# Designing a minibinder for a Rothia DUF7710 protein

The target is a DUF7710 domain-containing protein from Rothia.

Target sequence: MDELYIWVVQGSSASFPSAIFSSREKAVRWIEKYKISGILSKYPLDISIYDWAITQGLFKPKRDDQKTPGFIQSFSTVHIEDSQYVDGVEEG

Starting binder sequence: SEKRKIVEEILRKLDELLSQEKTSPEELIELIEYLIEELDKISSPEANMIKRRLRRMVHYLENVDVSPEEFEEVRRILRKKIARYLKLLLQ

The two are predicted to dock like this:
């Protein structure tokens, strides 16, 4: 299955995402332009992180509690790719 | 320099954990929760953001069953992410 991805930037002092871009290049250009410090994350588009993890083989719900709305809506996975920036420069 | 001392000690413990052949998910959770407690001593937006990310890692580890082979990859991912997050505090 081919999936589209978006690139989300959350600045170091932000409680919420600061910007969303259709490509990593656009996100990095914006980060460099304003010398942003924060985290850049790659999210799949039009699919929840829960459903994405299942399709990627990264998670298989086995217990009933793993199929409840509360579990699904709060689901996260370590496999979401991210990178860190300080003053517009990526930290390794 | 109190912030720097906290971060350096955390990095040292992280390296010790990741050099072990058989670190369990429970041991990794304990380390991450220790890190969250230590980051509570740092008053900054960066520390708050890092703590939120770490709490999500704990939630994942507590709720997702993975094979030993899958856990090796998870441990590698988490070590890399945690080390990079901590560098945000040293700027």
């Amino acid at each position: 299955m081919d999936e589209l991805y978006i690139w989300v930037v959350q600045g170091s002092s932000a409680s919420f995402p600061s910007a969303i871009f259709s490509s990593r290049e656009k996100a990095v250009r914006w980060i460099e332009k304003y010398k942003i410090s924060g985290i850049l994350s790659k999210y799949p588009l039009d699919i929840s992180i829960y459903d994405w993890a299942i399709t990627q083989g990264l998670f298989k719900p086995k217990r009933d509690d793993q199929k409840t709305p509360g579990f699904i809506q709060s689901f996260s996975t370590v496999h979401i790719e991210d990178s860190q920036y300080v003053d517009g420069v990526e930290e390794g | 320099s109190e912030k720097r001392k906290i971060v350096e000690e955390i990095l040292r413990k992280l390296d010790e954990l990741l050099s072990q052949e058989k670190t369990s998910p429970e041991e990794l959770i304990e380390l991450i929760e220790y890190l969250i407690e230590e980051l509570d001593k740092i008053s900054s937006p960066e520390a708050n953001m890092i703590k939120r990310r770490l709490r999500r890692m704990v939630h994942y580890l507590e709720n997702v069953d993975v094979s030993p082979e899958e856990f090796e990859e998870v441990r590698r991912i988490l070590r890399k992410k945690i080390a990079r997050y901590l560098k945000l505090l040293l700027q």

All structures and changes in binding described here come from computation, not measurement.

## 1. V64L and K81H

The binder's loop residue V64 rests against target F59. Its K81, in helix 4, hydrogen-bonds to the backbone of target V78 and I80 and forms a salt bridge with target D82. What do V64L and K81H do together?

Predicted affinity decreases relative to the parent sequence, the best design so far, and the edits are dropped. The mutant cannot be placed reliably on the target. Histidine, shorter and mostly uncharged, may be a poor substitute for lysine here.

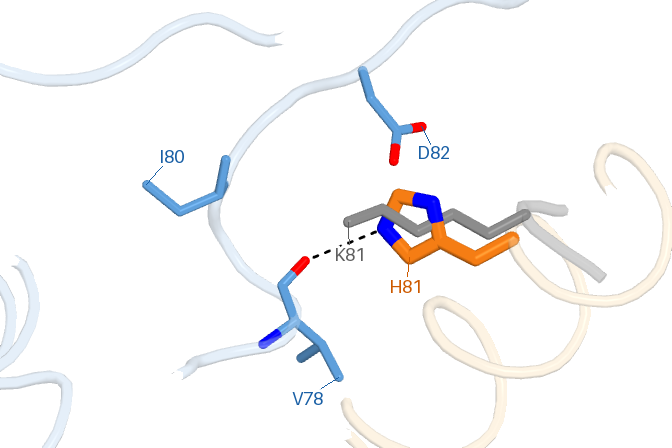
K81H near target V78, I80 and D82, with the old side chain gray, the new one orange and the target's residues blue. In every panel, a dashed line is a polar contact in that particular model; the description keeps to bonds found in a majority of the models.

## 2. I10A and M49F

Binder I10, in helix 1, makes no lasting target contact, while M49, in helix 3, lies against target S12 and I39. How do I10A and M49F fare?

Predicted affinity is essentially unchanged, so the parent sequence stays. The new ring also reaches target Q10, but binder R53 loses its salt bridge to target D82. Gain and loss may cancel.

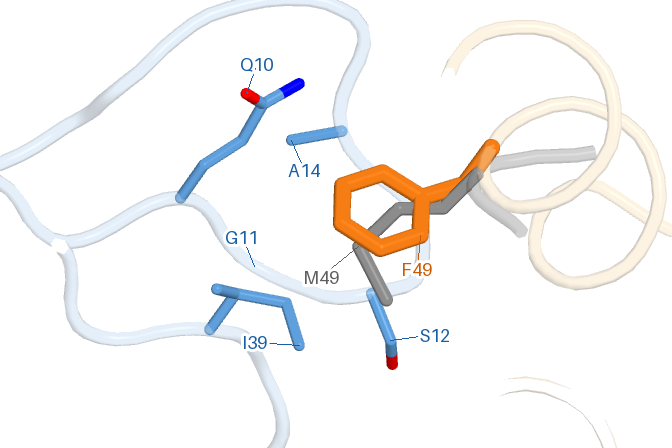
M49F beside target Q10, S12 and I39.

## 3. P45I and R84Y

Binder P45, in helix 3, touches target S13. R84, in helix 4, pairs with target D82 and leans on Q84 and G92. What follows from P45I and R84Y?

Predicted affinity decreases sharply, and neither edit is kept. No dependable binding mode emerges. Tyrosine may be too bulky at 84, though the removal of proline could also matter.

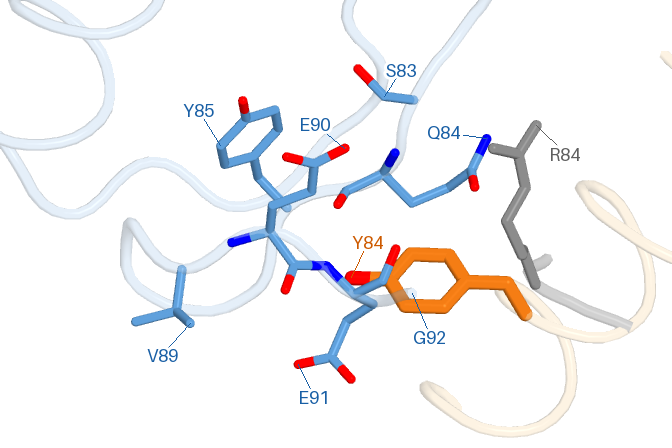
R84Y overlaid on the parent's pose, near target Q84 and G92.

## 4. E46P and K81E

Binder E46, in helix 3, sits against target S12, and K81 bridges to target D82. What happens with E46P and K81E?

There is a clear decrease in predicted affinity, and the mutant, whose position is uncertain, is set aside. Glutamate would face a like charge in target D82, and proline could distort the helix.

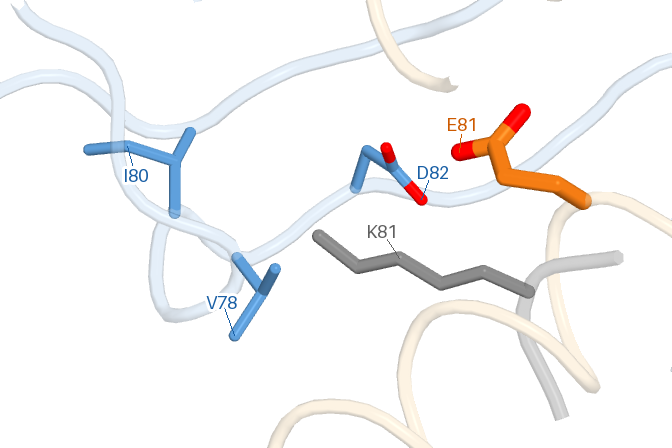
K81E overlaid on the parent's pose, near target V78, I80 and D82.

## 5. D65E and I77Q

The binder's loop residue D65 forms a salt bridge with target R63, and its I77, in helix 4, presses on target V78. What is the effect of D65E with I77Q?

Predicted affinity decreases steeply, and the parent sequence stands. The modelled complex is unreliable. Since D65E preserves the charge, the likelier cause is polar glutamine beside a nonpolar valine.

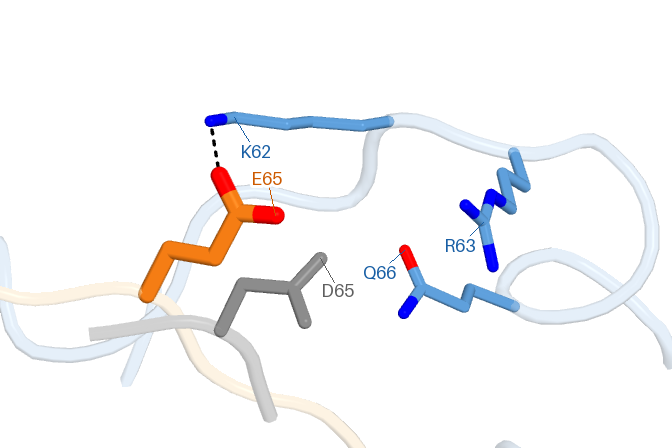
D65E near target K62, R63 and Q66.

## 6. Y60R and V74H

Binder Y60, in helix 3, covers target T77 and V78, and binder V74, in helix 4, also meets that valine. Where do Y60R and V74H lead?

They bring a large decrease in predicted affinity and are discarded. The mutant finds no convincing placement. Both edits add polarity around target V78, which probably needs a hydrophobic pocket.

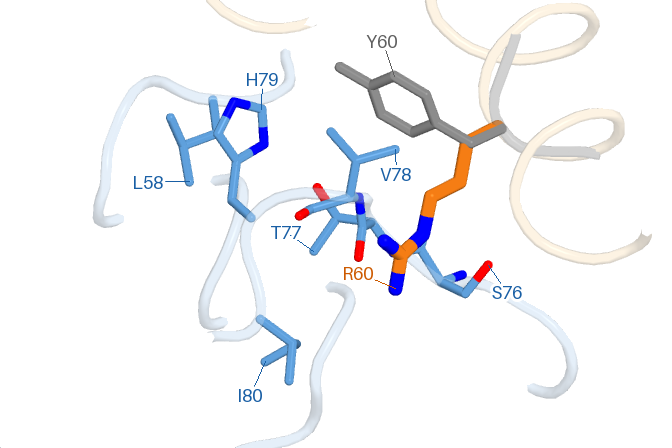
Y60R overlaid on the parent's pose, near target T77, V78 and H79.

## 7. Y60R and K81L

Binder Y60 and K81 both contact target V78, through packing and a backbone hydrogen bond respectively. What if Y60R is paired with K81L?

Predicted affinity decreases greatly, with no trustworthy pose, and the edits go no further. Arginine lacks tyrosine's ring, and leucine's side chain offers neither hydrogen bonds nor charge. Y60R is common to this mutant and the previous one, making it a suspect, but neither tests it alone.

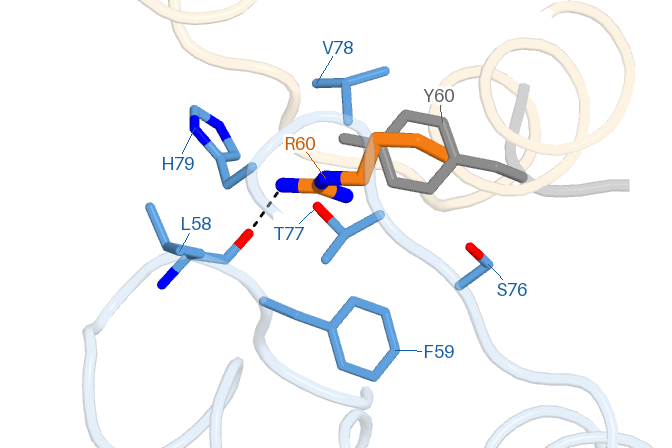
Y60R near target S76, T77 and V78.

## 8. N63Q and I77A

Binder N63, in helix 3, has a backbone hydrogen bond with target Q66 and touches F71. Binder I77 borders target V78. How does the design respond to N63Q and I77A?

Predicted affinity decreases, and the parent sequence is retained. How the mutant sits is unclear. Alanine may leave a gap beside the valine, or glutamine may be too long for its site.

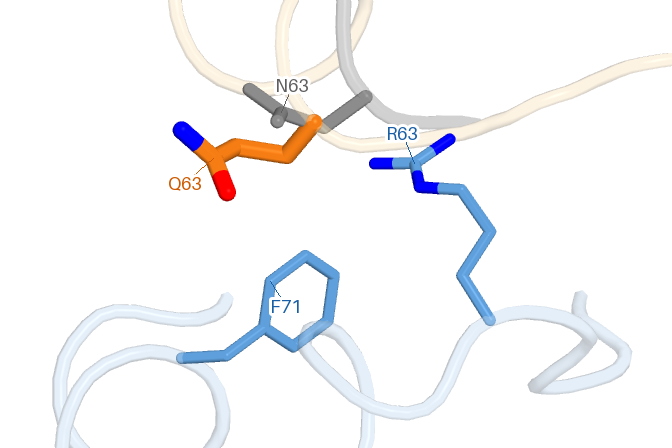
N63Q beside target R63 and F71.

## 9. H59F and R84G

Binder H59, in helix 3, only grazes target S74, while R84 has its salt bridge to target D82 and touches Q84 and G92. What comes of H59F and R84G?

Predicted affinity increases, and this mutant becomes the parent sequence. Binder F59 settles against target F71 and F75, and G84 just brushes target Q84. Elsewhere, binder R56 gains a hydrogen bond to target S76, binder L88 reaches target S12 and G38, and binder D65 loses its salt bridge. Aromatic packing may help, or removing the arginine may let helix 4 sit closer.

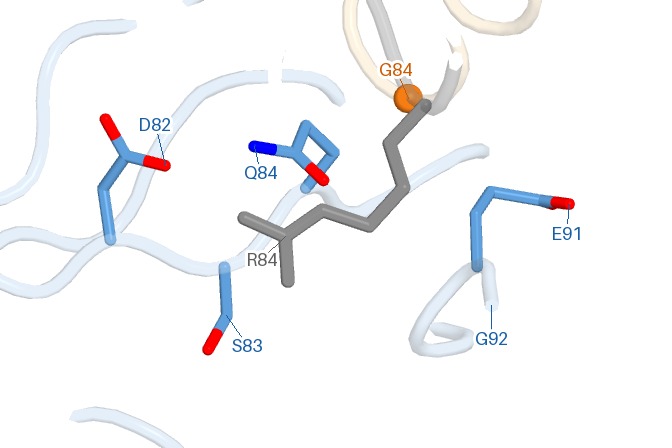
R84G near target D82, Q84 and G92.

## 10. P45K and M49N

Binder P45 touches target S13, and M49 now lies against target Q10, S12 and I39. What do P45K and M49N change?

The result is an increase in predicted affinity, and both edits are carried forward. K45 still touches target S13, while N49 hydrogen-bonds to the backbone of target S12 and A14. Binder N63 gains a hydrogen bond to target R63, and binder L88 trades target S12 for Q84. A small amide plausibly suits the loop's exposed backbone, though the lysine may contribute too.

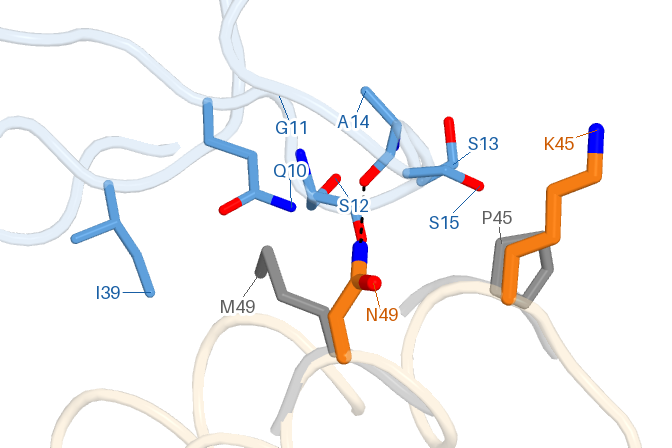
M49N and P45K along target S12, S13 and A14.

## 11. F59K and L88M

Binder F59 nestles against target F71 and F75, and L88, in helix 4, contacts target G38, I39 and Q84. What is the result of F59K and L88M?

Predicted affinity holds about level, so the parent sequence stays. K59 only skims target S74, and binder V64 leaves target F59, while M88 adds target V86. Either methionine compensates, or the ring at 59 matters less than its contacts suggest.

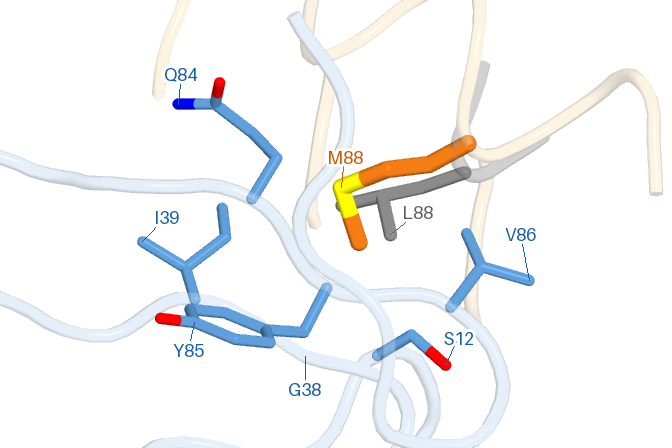
L88M among target G38, I39, Q84 and V86.

## 12. L17K and L35I

Binder L17, in helix 1, and L35, in helix 2, have no persistent contact with the target. What should we expect from L17K and L35I?

Predicted affinity increases, and the mutant is the new parent sequence. Neither new residue engages the target, and binder L88 even loses target Q84, so contacts do not explain the gain. A subtle change in the binder's own fold is possible.

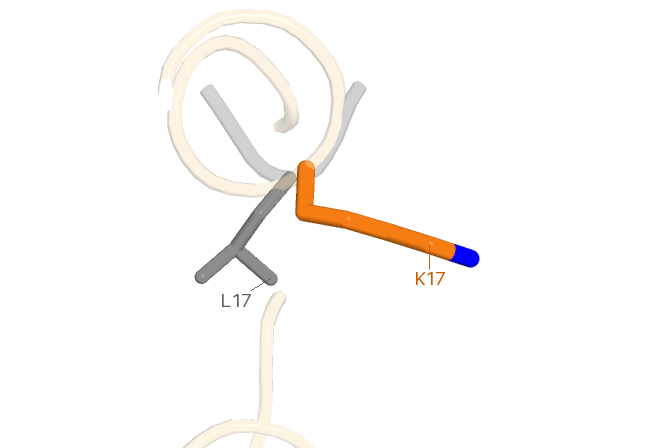
L17K, with no target residue close enough to be drawn.

## 13. T23M and L88M

Binder T23 lies in a loop without steady target contact, and L88 rests on target G38 and I39. How do T23M and L88M compare?

Little changes in predicted affinity, and neither edit is adopted. M23 stays unengaged, while M88 adds target Q84 and V86. Its extra reach seems to bring nothing, which weakens the idea that it compensated for F59K.

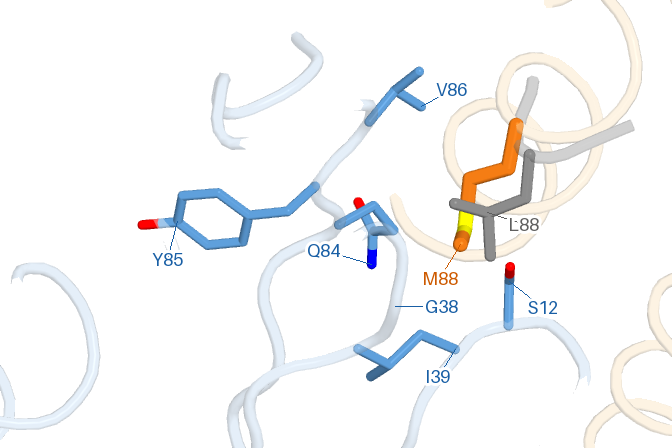
L88M near target G38, I39, Q84 and V86.

## 14. R52V and G84F

Binder R52, in helix 3, has no stable target contact in the current parent sequence, and G84 scarcely meets target Q84. What happens with R52V and G84F?

Predicted affinity decreases markedly, and the edits are dropped. V52 remains unengaged. F84 lies against target Q84 and G92, but binder Y85 stops packing against target D82. As with R84Y, a ring here may crowd the interface, although valine could also weaken helix 3.

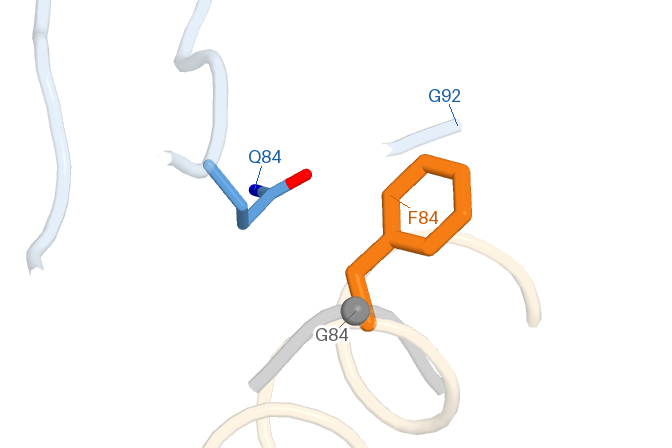
G84F beside target Q84 and G92.

## 15. R56A and Y85R

Binder R56, in helix 3, touches and hydrogen-bonds to target S76. Binder Y85, in helix 4, spans the target's strand residues I39, D82 and Q84, hydrogen-bonding to D82. Where do R56A and Y85R take the design?

A large decrease in predicted affinity leaves the parent sequence in place. A56 holds target S76 only through a backbone hydrogen bond, and R85 keeps target I39 and Q84 but loses D82 despite their opposite charges. Binder N49 and R53 lose hydrogen bonds to target A14 and Q10, while new contacts form at target H79. The binder apparently shifts without these anchors.

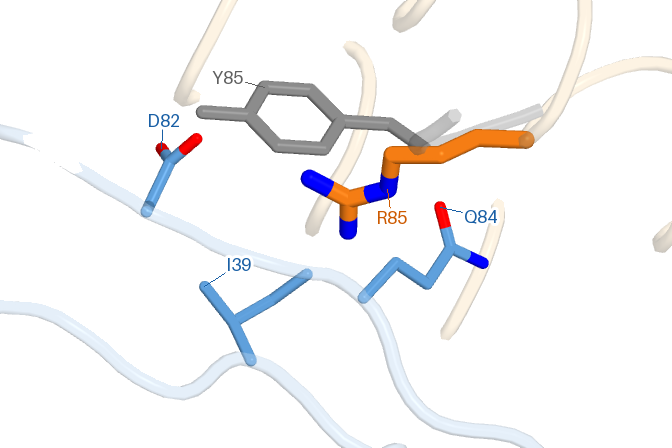
Y85R near target I39, D82 and Q84.

## 16. L78V and K87R

In helix 4, binder L78 meets target V78, and K87 lightly touches target V86. What do L78V and K87R do?

Predicted affinity is much the same, and the edits are not kept. The binder's new valine still reaches target V78, R87 makes no lasting contact, and binder L88 regains target Q84. A smaller hydrophobic side chain seems sufficient at 78.

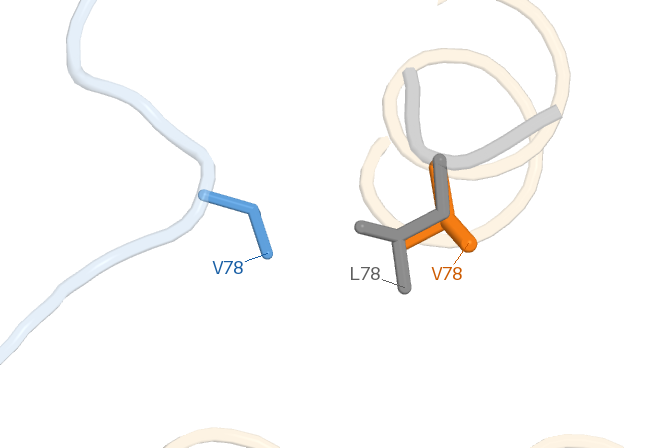
L78V against target V78.

## 17. N63Y and K80Y

Binder N63 hydrogen-bonds to target R63, has a backbone hydrogen bond with Q66 and touches F71. Binder K80, in helix 4, is only marginally in contact with target G92. What is the effect of N63Y and K80Y?

Predicted affinity decreases heavily, and the mutant, which cannot be positioned with confidence, is set aside. Tyrosine may not fit where the compact asparagine does, though K80Y could share the blame.

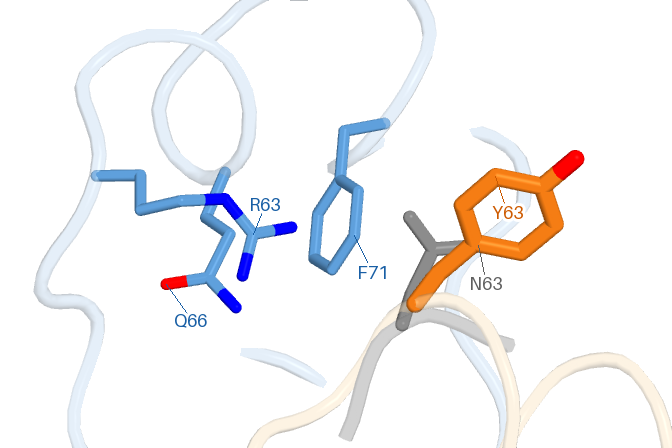
N63Y near target R63, Q66 and F71.

## 18. E46Y and N63V

Binder E46 lies along target S12 and S13, and N63 contacts target R63, Q66 and F71. How do E46Y and N63V turn out?

The decrease in predicted affinity is large, and the parent sequence is retained. Y46 keeps only target S12. V63 packs against target F59 and F71 but lacks asparagine's hydrogen bonds. Binder M57 and Y60 gain contacts, while R56 loses its hydrogen bond and V64 and V74 lose their packing. Together with N63Q and N63Y, this suggests that position 63 needs both small size and polarity, though each came with another edit.

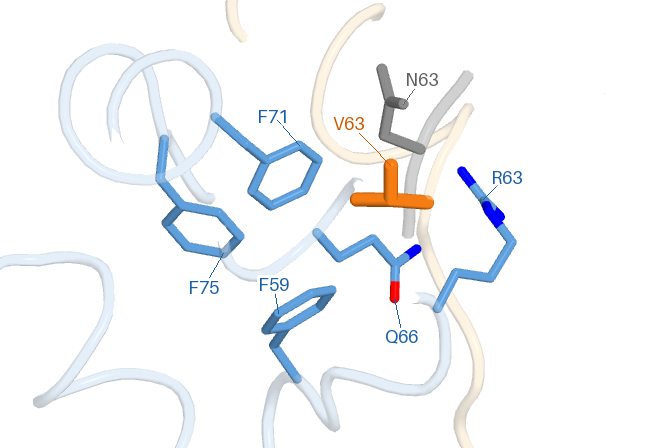
N63V among target F59, R63, Q66 and F71.

## The resulting design and what the predictions favor

The best design overall is mutant 12, which carries L17K, L35I, P45K, M49N, H59F and R84G. Its modelled interface is confident, and its predicted affinity is far above that of the start.

Final binder sequence: SEKRKIVEEILRKLDEKLSQEKTSPEELIELIEYIIEELDKISSKEANNIKRRLRRMVFYLENVDVSPEEFEEVRRILRKKIAGYLKLLLQ

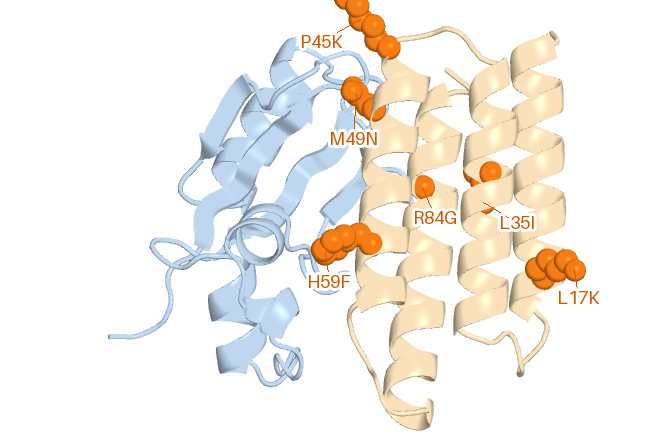
The whole final complex, with the target pale blue, the binder pale orange and the side chains that differ from the start as orange spheres.

Because the edits come in pairs, preferences at single positions are inferences. The predictions favor a hydrophobic pocket around target V78, formed by binder Y60, V74, I77 and L78, with some freedom of size at 78. Around target D82 they favor positive charges at binder 53 and 81 and a tyrosine at 85 that both packs and hydrogen-bonds.

Along helix 3, they favor hydrogen-bonding side chains of suitable reach: binder N49 for the backbone of target S12 and A14, R56 for target S76, and N63 for target R63. Phenylalanine at binder 59 fits target F71 and F75 but appears dispensable. In helix 4, glycine is favored at 84, and either leucine or methionine serves at 88.

The changes to avoid, judging by these predictions, are polar or very small substitutes in the pocket for target V78, loss of the lysine at binder 81, aromatic bulk at 84, and larger or nonpolar side chains at 63.